Researcher: A lone tyrosine stands out on a helical face of the bacterial RNA-binding protein KhpA, among aliphatic side chains edged with lysines. The target sequence is MVELVEYIAKNLVENPQKVEITSVKEKDELRITLRVEQNDMGKVIGKQGKIAKAIRSILKAVSLKENIKVNLEIEEIK

The binder, a nanobody numbered sequentially along its chain, starts as QVQLVETGGGLVQAGGSLRLSCATSGFIDGILFEGWYRQAPGKERELVASILLADILKYADSVKGRFTISRDNAKNTISLEMNSLKPDDTAVYYCNIRPIYDLKYDNWGQGTQVTVSS

Predicted structure:
Amino acid sequence: MVELVEYIAKNLVENPQKVEITSVKEKDELRITLRVEQNDMGKVIGKQGKIAKAIRSILKAVSLKENIKVNLEIEEIK
Amino acid sequence: QVQLVETGGGLVQAGGSLRLSCATSGFIDGILFEGWYRQAPGKERELVASILLADILKYADSVKGRFTISRDNAKNTISLEMNSLKPDDTAVYYCNIRPIYDLKYDNWGQGTQVTVSS
């Protein structure tokens, strides 16, 4: 799950060396936090949130197949 | 396993056009990434164009405005339309895909030769 988010983020941003990912698992939920530089926020969120929605849709599909809840938060480094 | 077959290469004059196709066969349970790469003699394989999440297109700076990647869902093919070709575009071109559920999948076809003469 985390590896999937990492792959997607690094292919979207200008500065893949500044992509940070953390995760916390609580019972049946995996909470993933993706952090990118300010200049890359738009590339991960996309126009009207289209890209962020696509990322969450893929995570939803994987979460249903693996039977675990997944939440994605997208934040700025700094 | 997924099999990849690249076609459409050839010899073309500078300024000319070619259309590459990548046929995919086998079962794919969701595609994360589809890309065209190229490798010139004595150089590393480089990404030329890609489709991420079936929607997000990216191009190498050296080909922006000249190349277009697309997918034909009816034919299960990925195409690279190459216009305004330059001798520097001479290389073997490869397609590659990454399934959602197997990020370690690393399977390459034979590639197709593109040669651009001046």

Modeller: Every structure and binding effect here is computed, not measured. That tyrosine is the target's Tyr7, with Leu4, Ile8, Leu12 and Ile58 forming a hydrophobic surface nearby. Each variant is made from the running best and compared with it.

Researcher: Is binding worse or better with L32D+Y101Q?

Modeller: Worse, by prediction. Binder Leu32 in CDR1 rests on the target's Leu4, Tyr7 and Ile8, and Tyr101 in CDR3 on its Val62 and Lys65. The variant has no reliable pose, plausibly because polar replacements suit these greasy surfaces poorly.

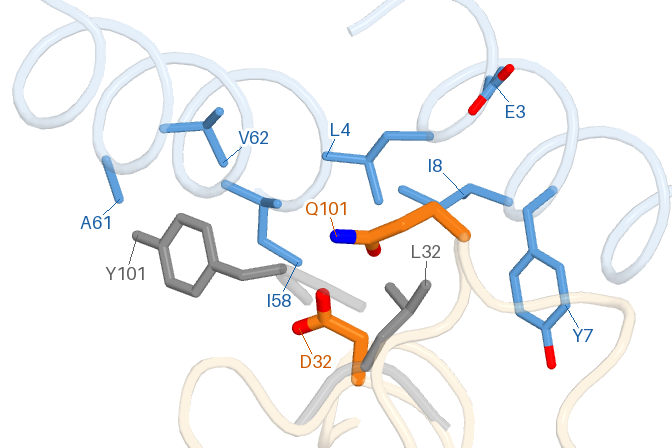
L32D+Y101Q laid onto the earlier pose near target Leu4, Tyr7, Ile8 and Val62, with old side chains gray, new ones orange and target residues blue. Each close-up shows one of several predicted models, with close polar atoms joined by dashes; the description keeps to bonds found in a majority of the models.

Researcher: Is A54G worth making?

Modeller: Not for binding; no change is expected. Neither alanine nor glycine at this CDR2 position keeps steady contact with the target.

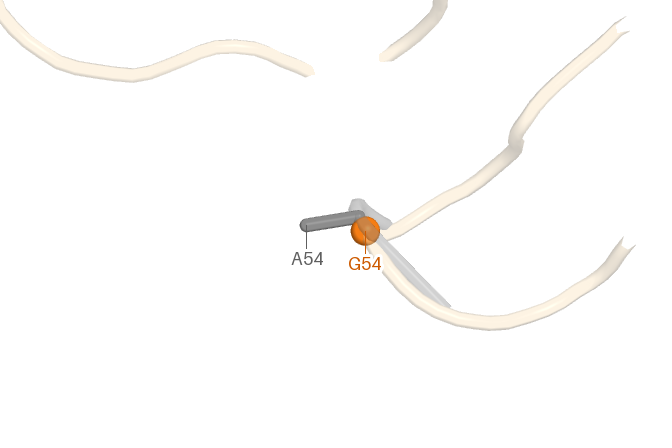
A54G, with no target residue close enough to draw.

Researcher: What happens with F33V?

Modeller: Predicted binding stays about level. In CDR1, valine touches target Tyr7 as phenylalanine does, though binder Lys58 loses its hydrogen bond to the backbone of target Asn11. A large ring seems dispensable here.

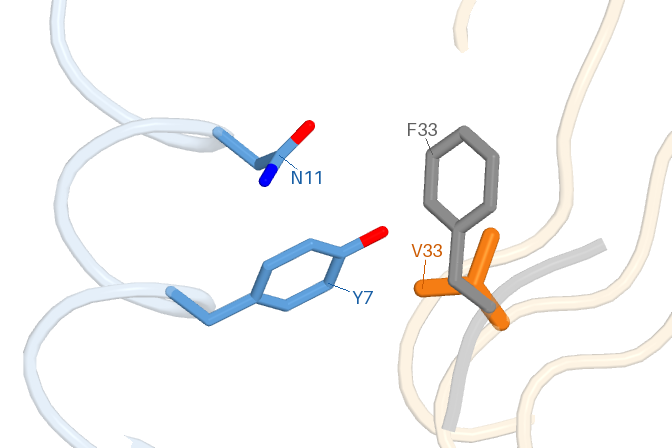
F33V beside target Tyr7 and Asn11.

Researcher: What does L53I do to predicted binding?

Modeller: Little. Binder Leu53 in CDR2 lies against target Ile8 and Ile58. Isoleucine keeps the size and hydrophobicity, but its pose is uncertain, so those contacts may not survive.

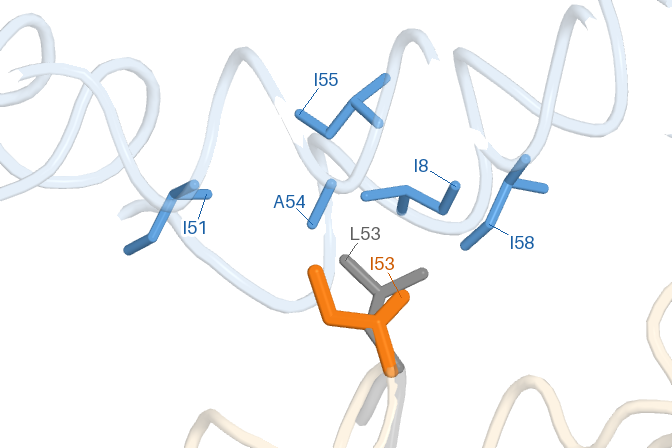
L53I near target Ile8, Ala54 and Ile58.

Researcher: Does D29E+L32H bind worse or better?

Modeller: Worse, as modelled, and with no dependable pose. Binder Asp29 in CDR1 forms a salt bridge with target Lys65. Glutamate keeps that charge, so I suspect the polar histidine replacing Leu32, though neither is isolated.

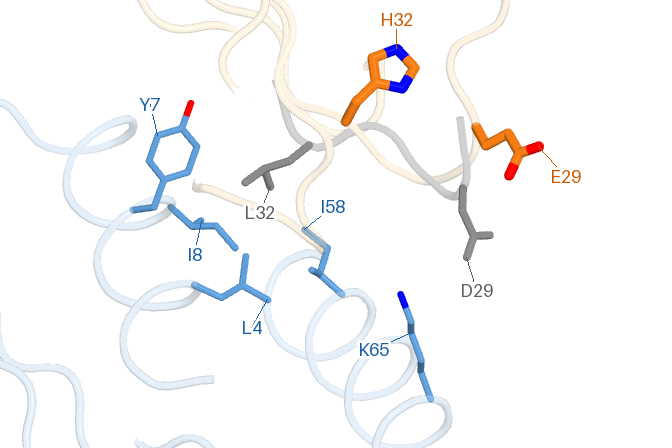
D29E+L32H near target Leu4, Tyr7, Ile8 and Lys65.

Researcher: Is L32G+L52M+L53F worthwhile?

Modeller: Probably not; binding is predicted to fall. These three binder leucines cover much of the hydrophobic surface, with Leu52 in CDR2 on target Leu12. Removing one side chain and reshaping two may spoil the fit, but no clear pose emerges.

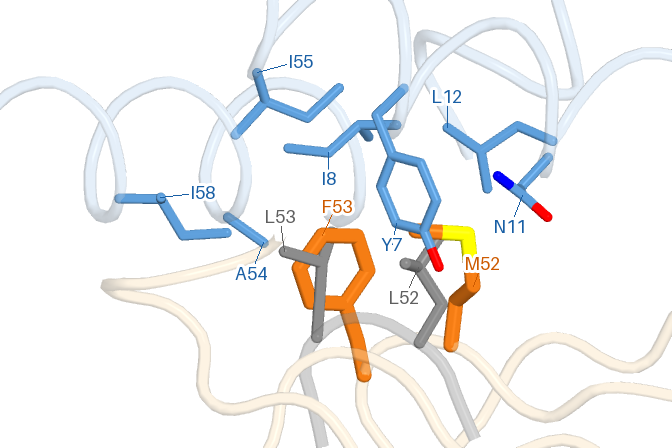
L52M+L53F from this variant, near target Ile8, Leu12 and Ile58.

Researcher: What happens when the binder carries L52M+Y101V?

Modeller: Binding is predicted to deteriorate, and the pose is unresolved. Methionine is more flexible than the leucine on target Leu12, and valine may lack the tyrosine's reach to target Val62 and Lys65. Either could be responsible.

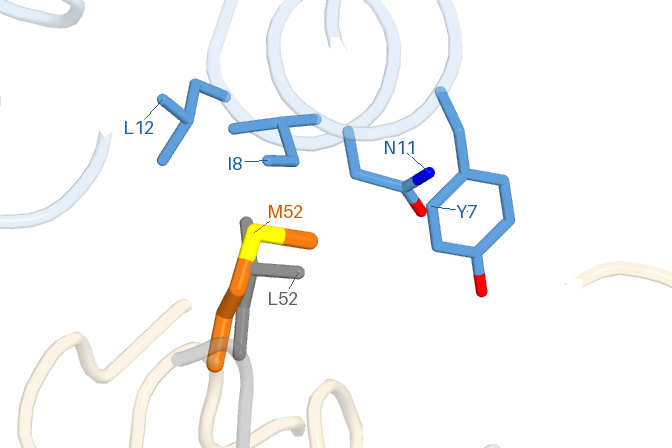
L52M from this variant, near target Asn11 and Leu12.

Researcher: A verdict on the predicted effect of F33H?

Modeller: Improvement. Histidine keeps a ring against target Tyr7 and adds a hydrogen bond to it, while binder Leu52 gains contact with target Asn11. Phenylalanine and valine side chains cannot make that bond, which may explain the gain. This becomes the running best.

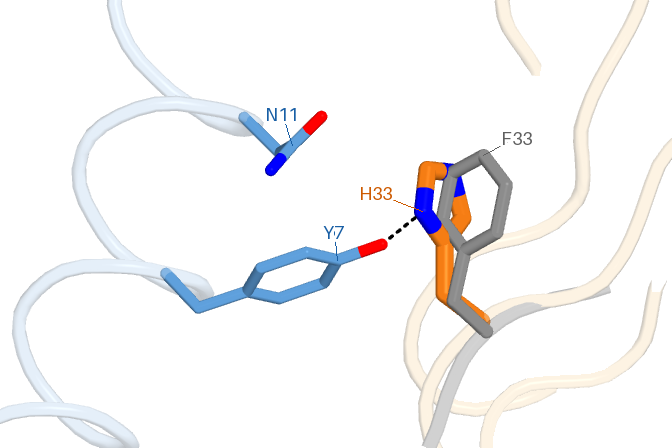
F33H beside target Tyr7 and Asn11.

Researcher: Worse or better with L32Y+Y101F?

Modeller: Worse, the prediction says, with no settled pose. Tyrosine may be too bulky for Leu32's place on target Leu4, Tyr7 and Ile8, while phenylalanine removes the hydroxyl from the ring beside target Lys65.

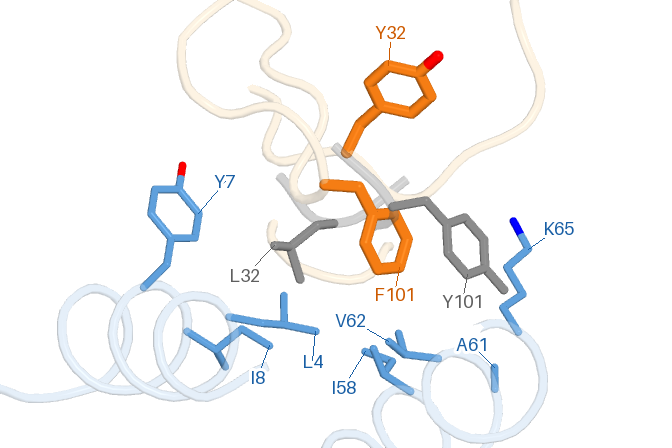
L32Y+Y101F near target Tyr7, Ile8, Val62 and Lys65.

Researcher: Would D55I+I100F pay off?

Modeller: Probably, yes; a gain is predicted. In CDR2, the new isoleucine trades a salt bridge with target Lys50 for packing against it. In CDR3, Ile100 touches only target Ile58, whereas phenylalanine also reaches Ala61 and Val62. Binder Leu103 picks up target Tyr7, and Leu32 leaves target Leu4. Broader hydrophobic coverage probably helps, and both substitutions are carried forward.

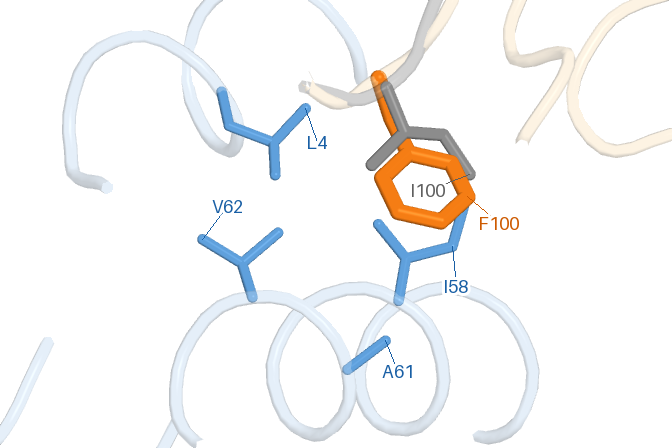
I100F from this variant, near target Ile58, Ala61 and Val62.

Researcher: What does F100H+Y101F do?

Modeller: It lowers predicted binding. His100 keeps target Ile58 and Val62 and swaps Ala61 for Leu4, which binder Leu32 also regains. Phe101 holds no steady contact, giving up target Val62 and Lys65. That loss, or histidine's polarity on a hydrophobic patch, could account for it.

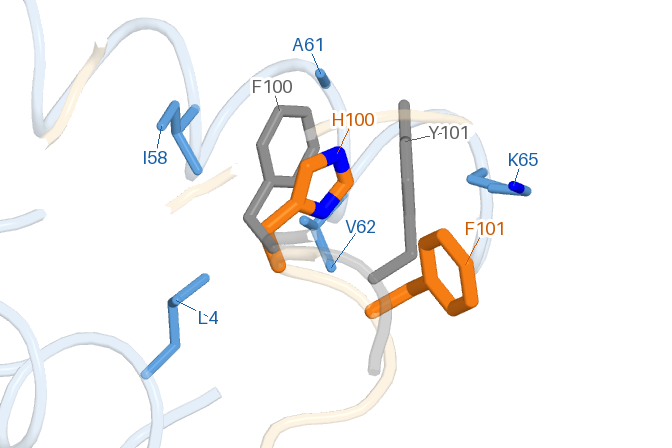
F100H+Y101F near target Leu4, Ile58, Val62 and Lys65.

Researcher: Sum up the prediction for L53R+Y101D.

Modeller: Steep decline. In the running best, Leu53 sits on target Ala54 and Ile58, and Tyr101 on target Val62 and Lys65. Charges are probably costly to bury there, even with a lysine near the aspartate. No trustworthy pose remains.

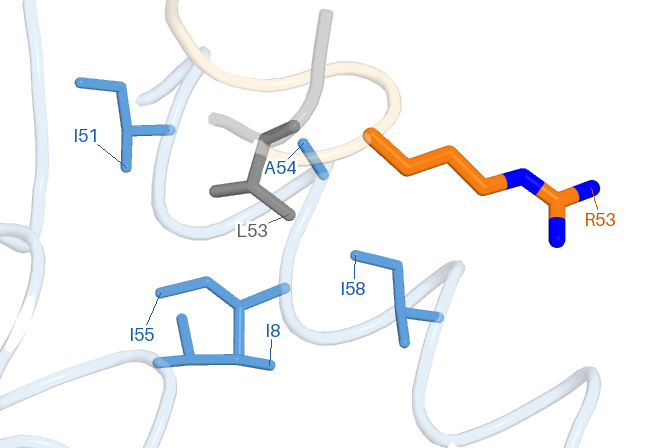
L53R from this variant, near target Ala54 and Ile58.

Researcher: Is L53K alone worse or better?

Modeller: Far worse in the prediction, again without a firm pose. One charged replacement for the leucine on target Ala54 and Ile58 is enough. Since isoleucine comes out level, this position seems to need a nonpolar side chain.

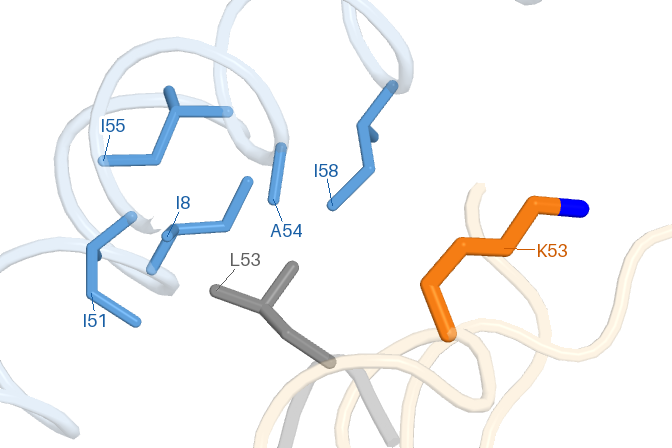
L53K near target Ile8, Ala54 and Ile58.

Researcher: Is H33F+I55G+R98K worth trying?

Modeller: Probably not; a large fall is predicted. Binder His33 and Arg98, in CDR3, both hydrogen-bond to target Tyr7, whereas phenylalanine and lysine only lean on it. Glycine also gives up the packing on target Lys50. These losses may add up.

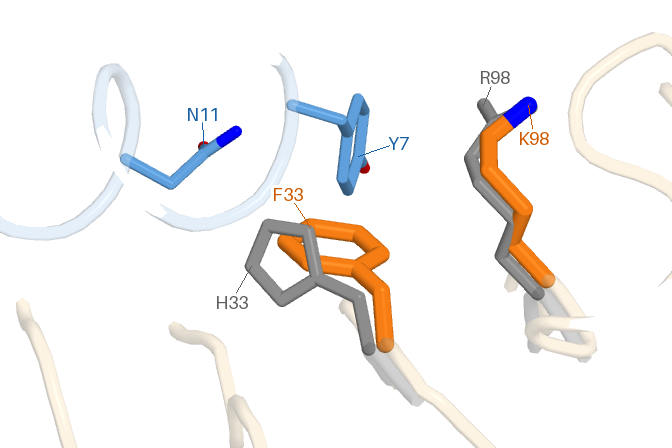
H33F+R98K from this variant, beside target Tyr7 and Asn11.

Researcher: How does binding respond to L52Y+L53W+L103Y?

Modeller: It is expected to deteriorate sharply. Leu52 covers target Asn11 and Leu12, Leu53 covers target Ala54 and Ile58, and Leu103 in CDR3 covers target Glu3, Leu4 and Tyr7. Three large rings may crowd the interface, though no credible pose shows this.

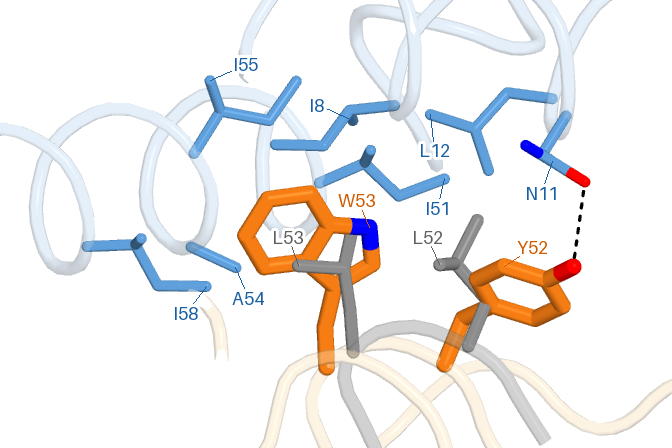
L52Y+L53W from this variant, near target Asn11, Leu12, Ala54 and Ile58.

Researcher: Your prediction for I56V+R98K?

Modeller: Improvement. In CDR2, the smaller valine keeps isoleucine's contacts with target Leu12 and Ile51. Lys98 stays against target Tyr7 without arginine's hydrogen bond. The contacts don't explain the gain, but that bond appears dispensable with His33 present. Both substitutions join the running best.

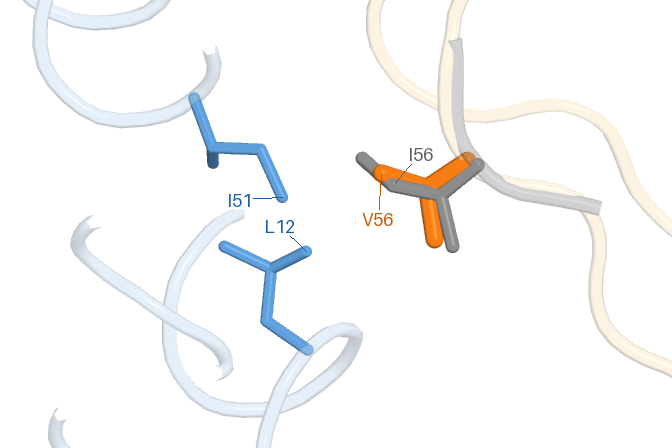
I56V from this variant, beside target Leu12 and Ile51.

Researcher: Is binding worse or better with K58I+P99G+D102N?

Modeller: Better, as computed. The binder's new Ile58 in CDR2 packs against target Asn11, replacing lysine's backbone hydrogen bond. CDR3 positions 99 and 102 make no steady contact before or after. Binder Ile55 gains target Ile51, while Leu53 loses target Ile58 and Phe100 loses target Ala61. New packing or altered loop flexibility could contribute; all three are kept.

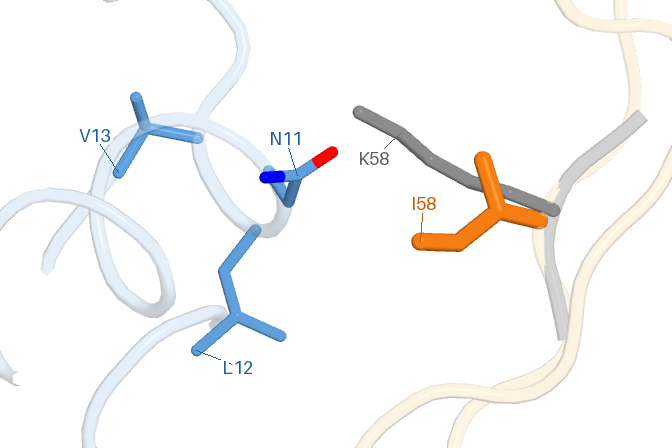
K58I from this variant, near target Asn11, Leu12 and Val13.

Researcher: Is L32I worth it?

Modeller: Probably not; predicted binding falls. Isoleucine adds target Leu4 and Ile58 to leucine's Tyr7 and Ile8, and binder Leu53 regains target Ile58. But Phe100 loses target Leu4, and Tyr101 loses target Val62. The different branching may unsettle CDR3, so touching more residues need not help.

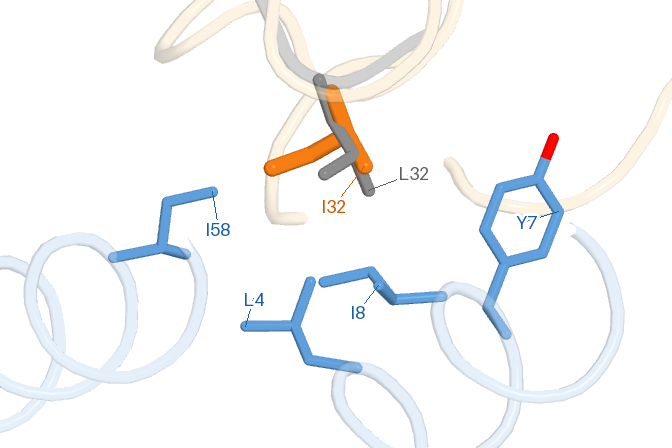
L32I among target Leu4, Tyr7, Ile8 and Ile58.

Researcher: What happens with L32Y+L52T+F100I?

Modeller: Predicted binding drops greatly. Tyr32 retains target Tyr7 and Ile8, and Ile100 retains target Leu4, Ile58 and Val62. Thr52 keeps target Leu12 but loses Asn11. Binder His33 moves its packing and hydrogen bond from target Tyr7 to Asn11, and Lys98 leaves Tyr7 too. That weakened grip on the tyrosine is a plausible cause.

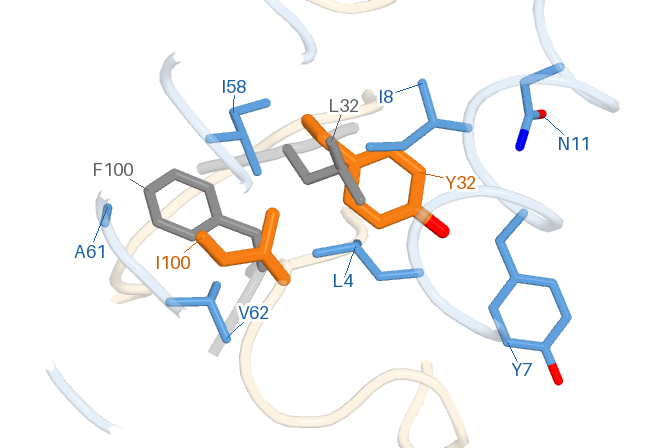
L32Y+F100I from this variant, near target Leu4, Tyr7, Ile8 and Val62.

Researcher: Which design is best overall?

Modeller: The one carrying F33H+D55I+I56V+K58I+R98K+P99G+I100F+D102N. It is predicted to bind far better than the start, with a confidently modelled interface. Its sequence is QVQLVETGGGLVQAGGSLRLSCATSGFIDGILHEGWYRQAPGKERELVASILLAIVLIYADSVKGRFTISRDNAKNTISLEMNSLKPDDTAVYYCNIKGFYNLKYDNWGQGTQVTVSS

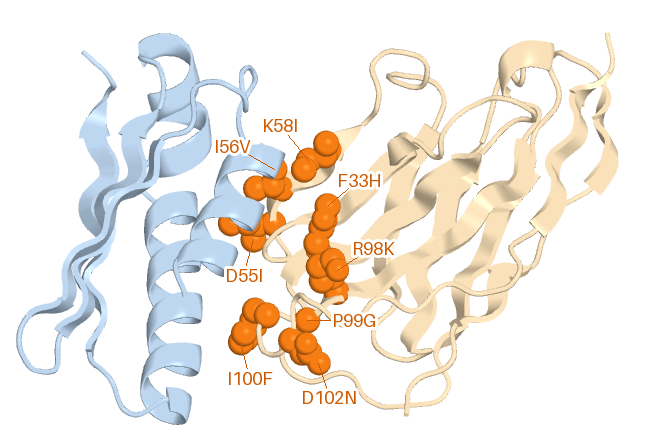
The final complex, with the target pale blue, the binder pale orange and side chains that differ from the start as orange spheres.

Researcher: What does this target want from a binder?

Modeller: The predictions favor hydrophobic coverage around one polar anchor: binder His33 hydrogen-bonded to target Tyr7, with Lys98 and Leu103 packed against that same ring. They favor leucine at binder position 32 on target Tyr7 and Ile8, at 52 on target Asn11 and Leu12, and at 53 on target Ile8 and Ala54.

The best design also puts aliphatic side chains at binder positions 55, 56 and 58, across target Lys50, Ile51, Leu12 and Asn11. Its Phe100 covers target Leu4, Ile58 and Val62, and its Tyr101 covers target Ala61, Val62 and Lys65. Support for these comes only from combined substitutions.

The predictions argue against charge at binder position 53 and against even a conservative replacement of Leu32. Less directly, they discourage replacing Tyr101, swapping the interface leucines for large rings, or drawing His33 away from the target's tyrosine.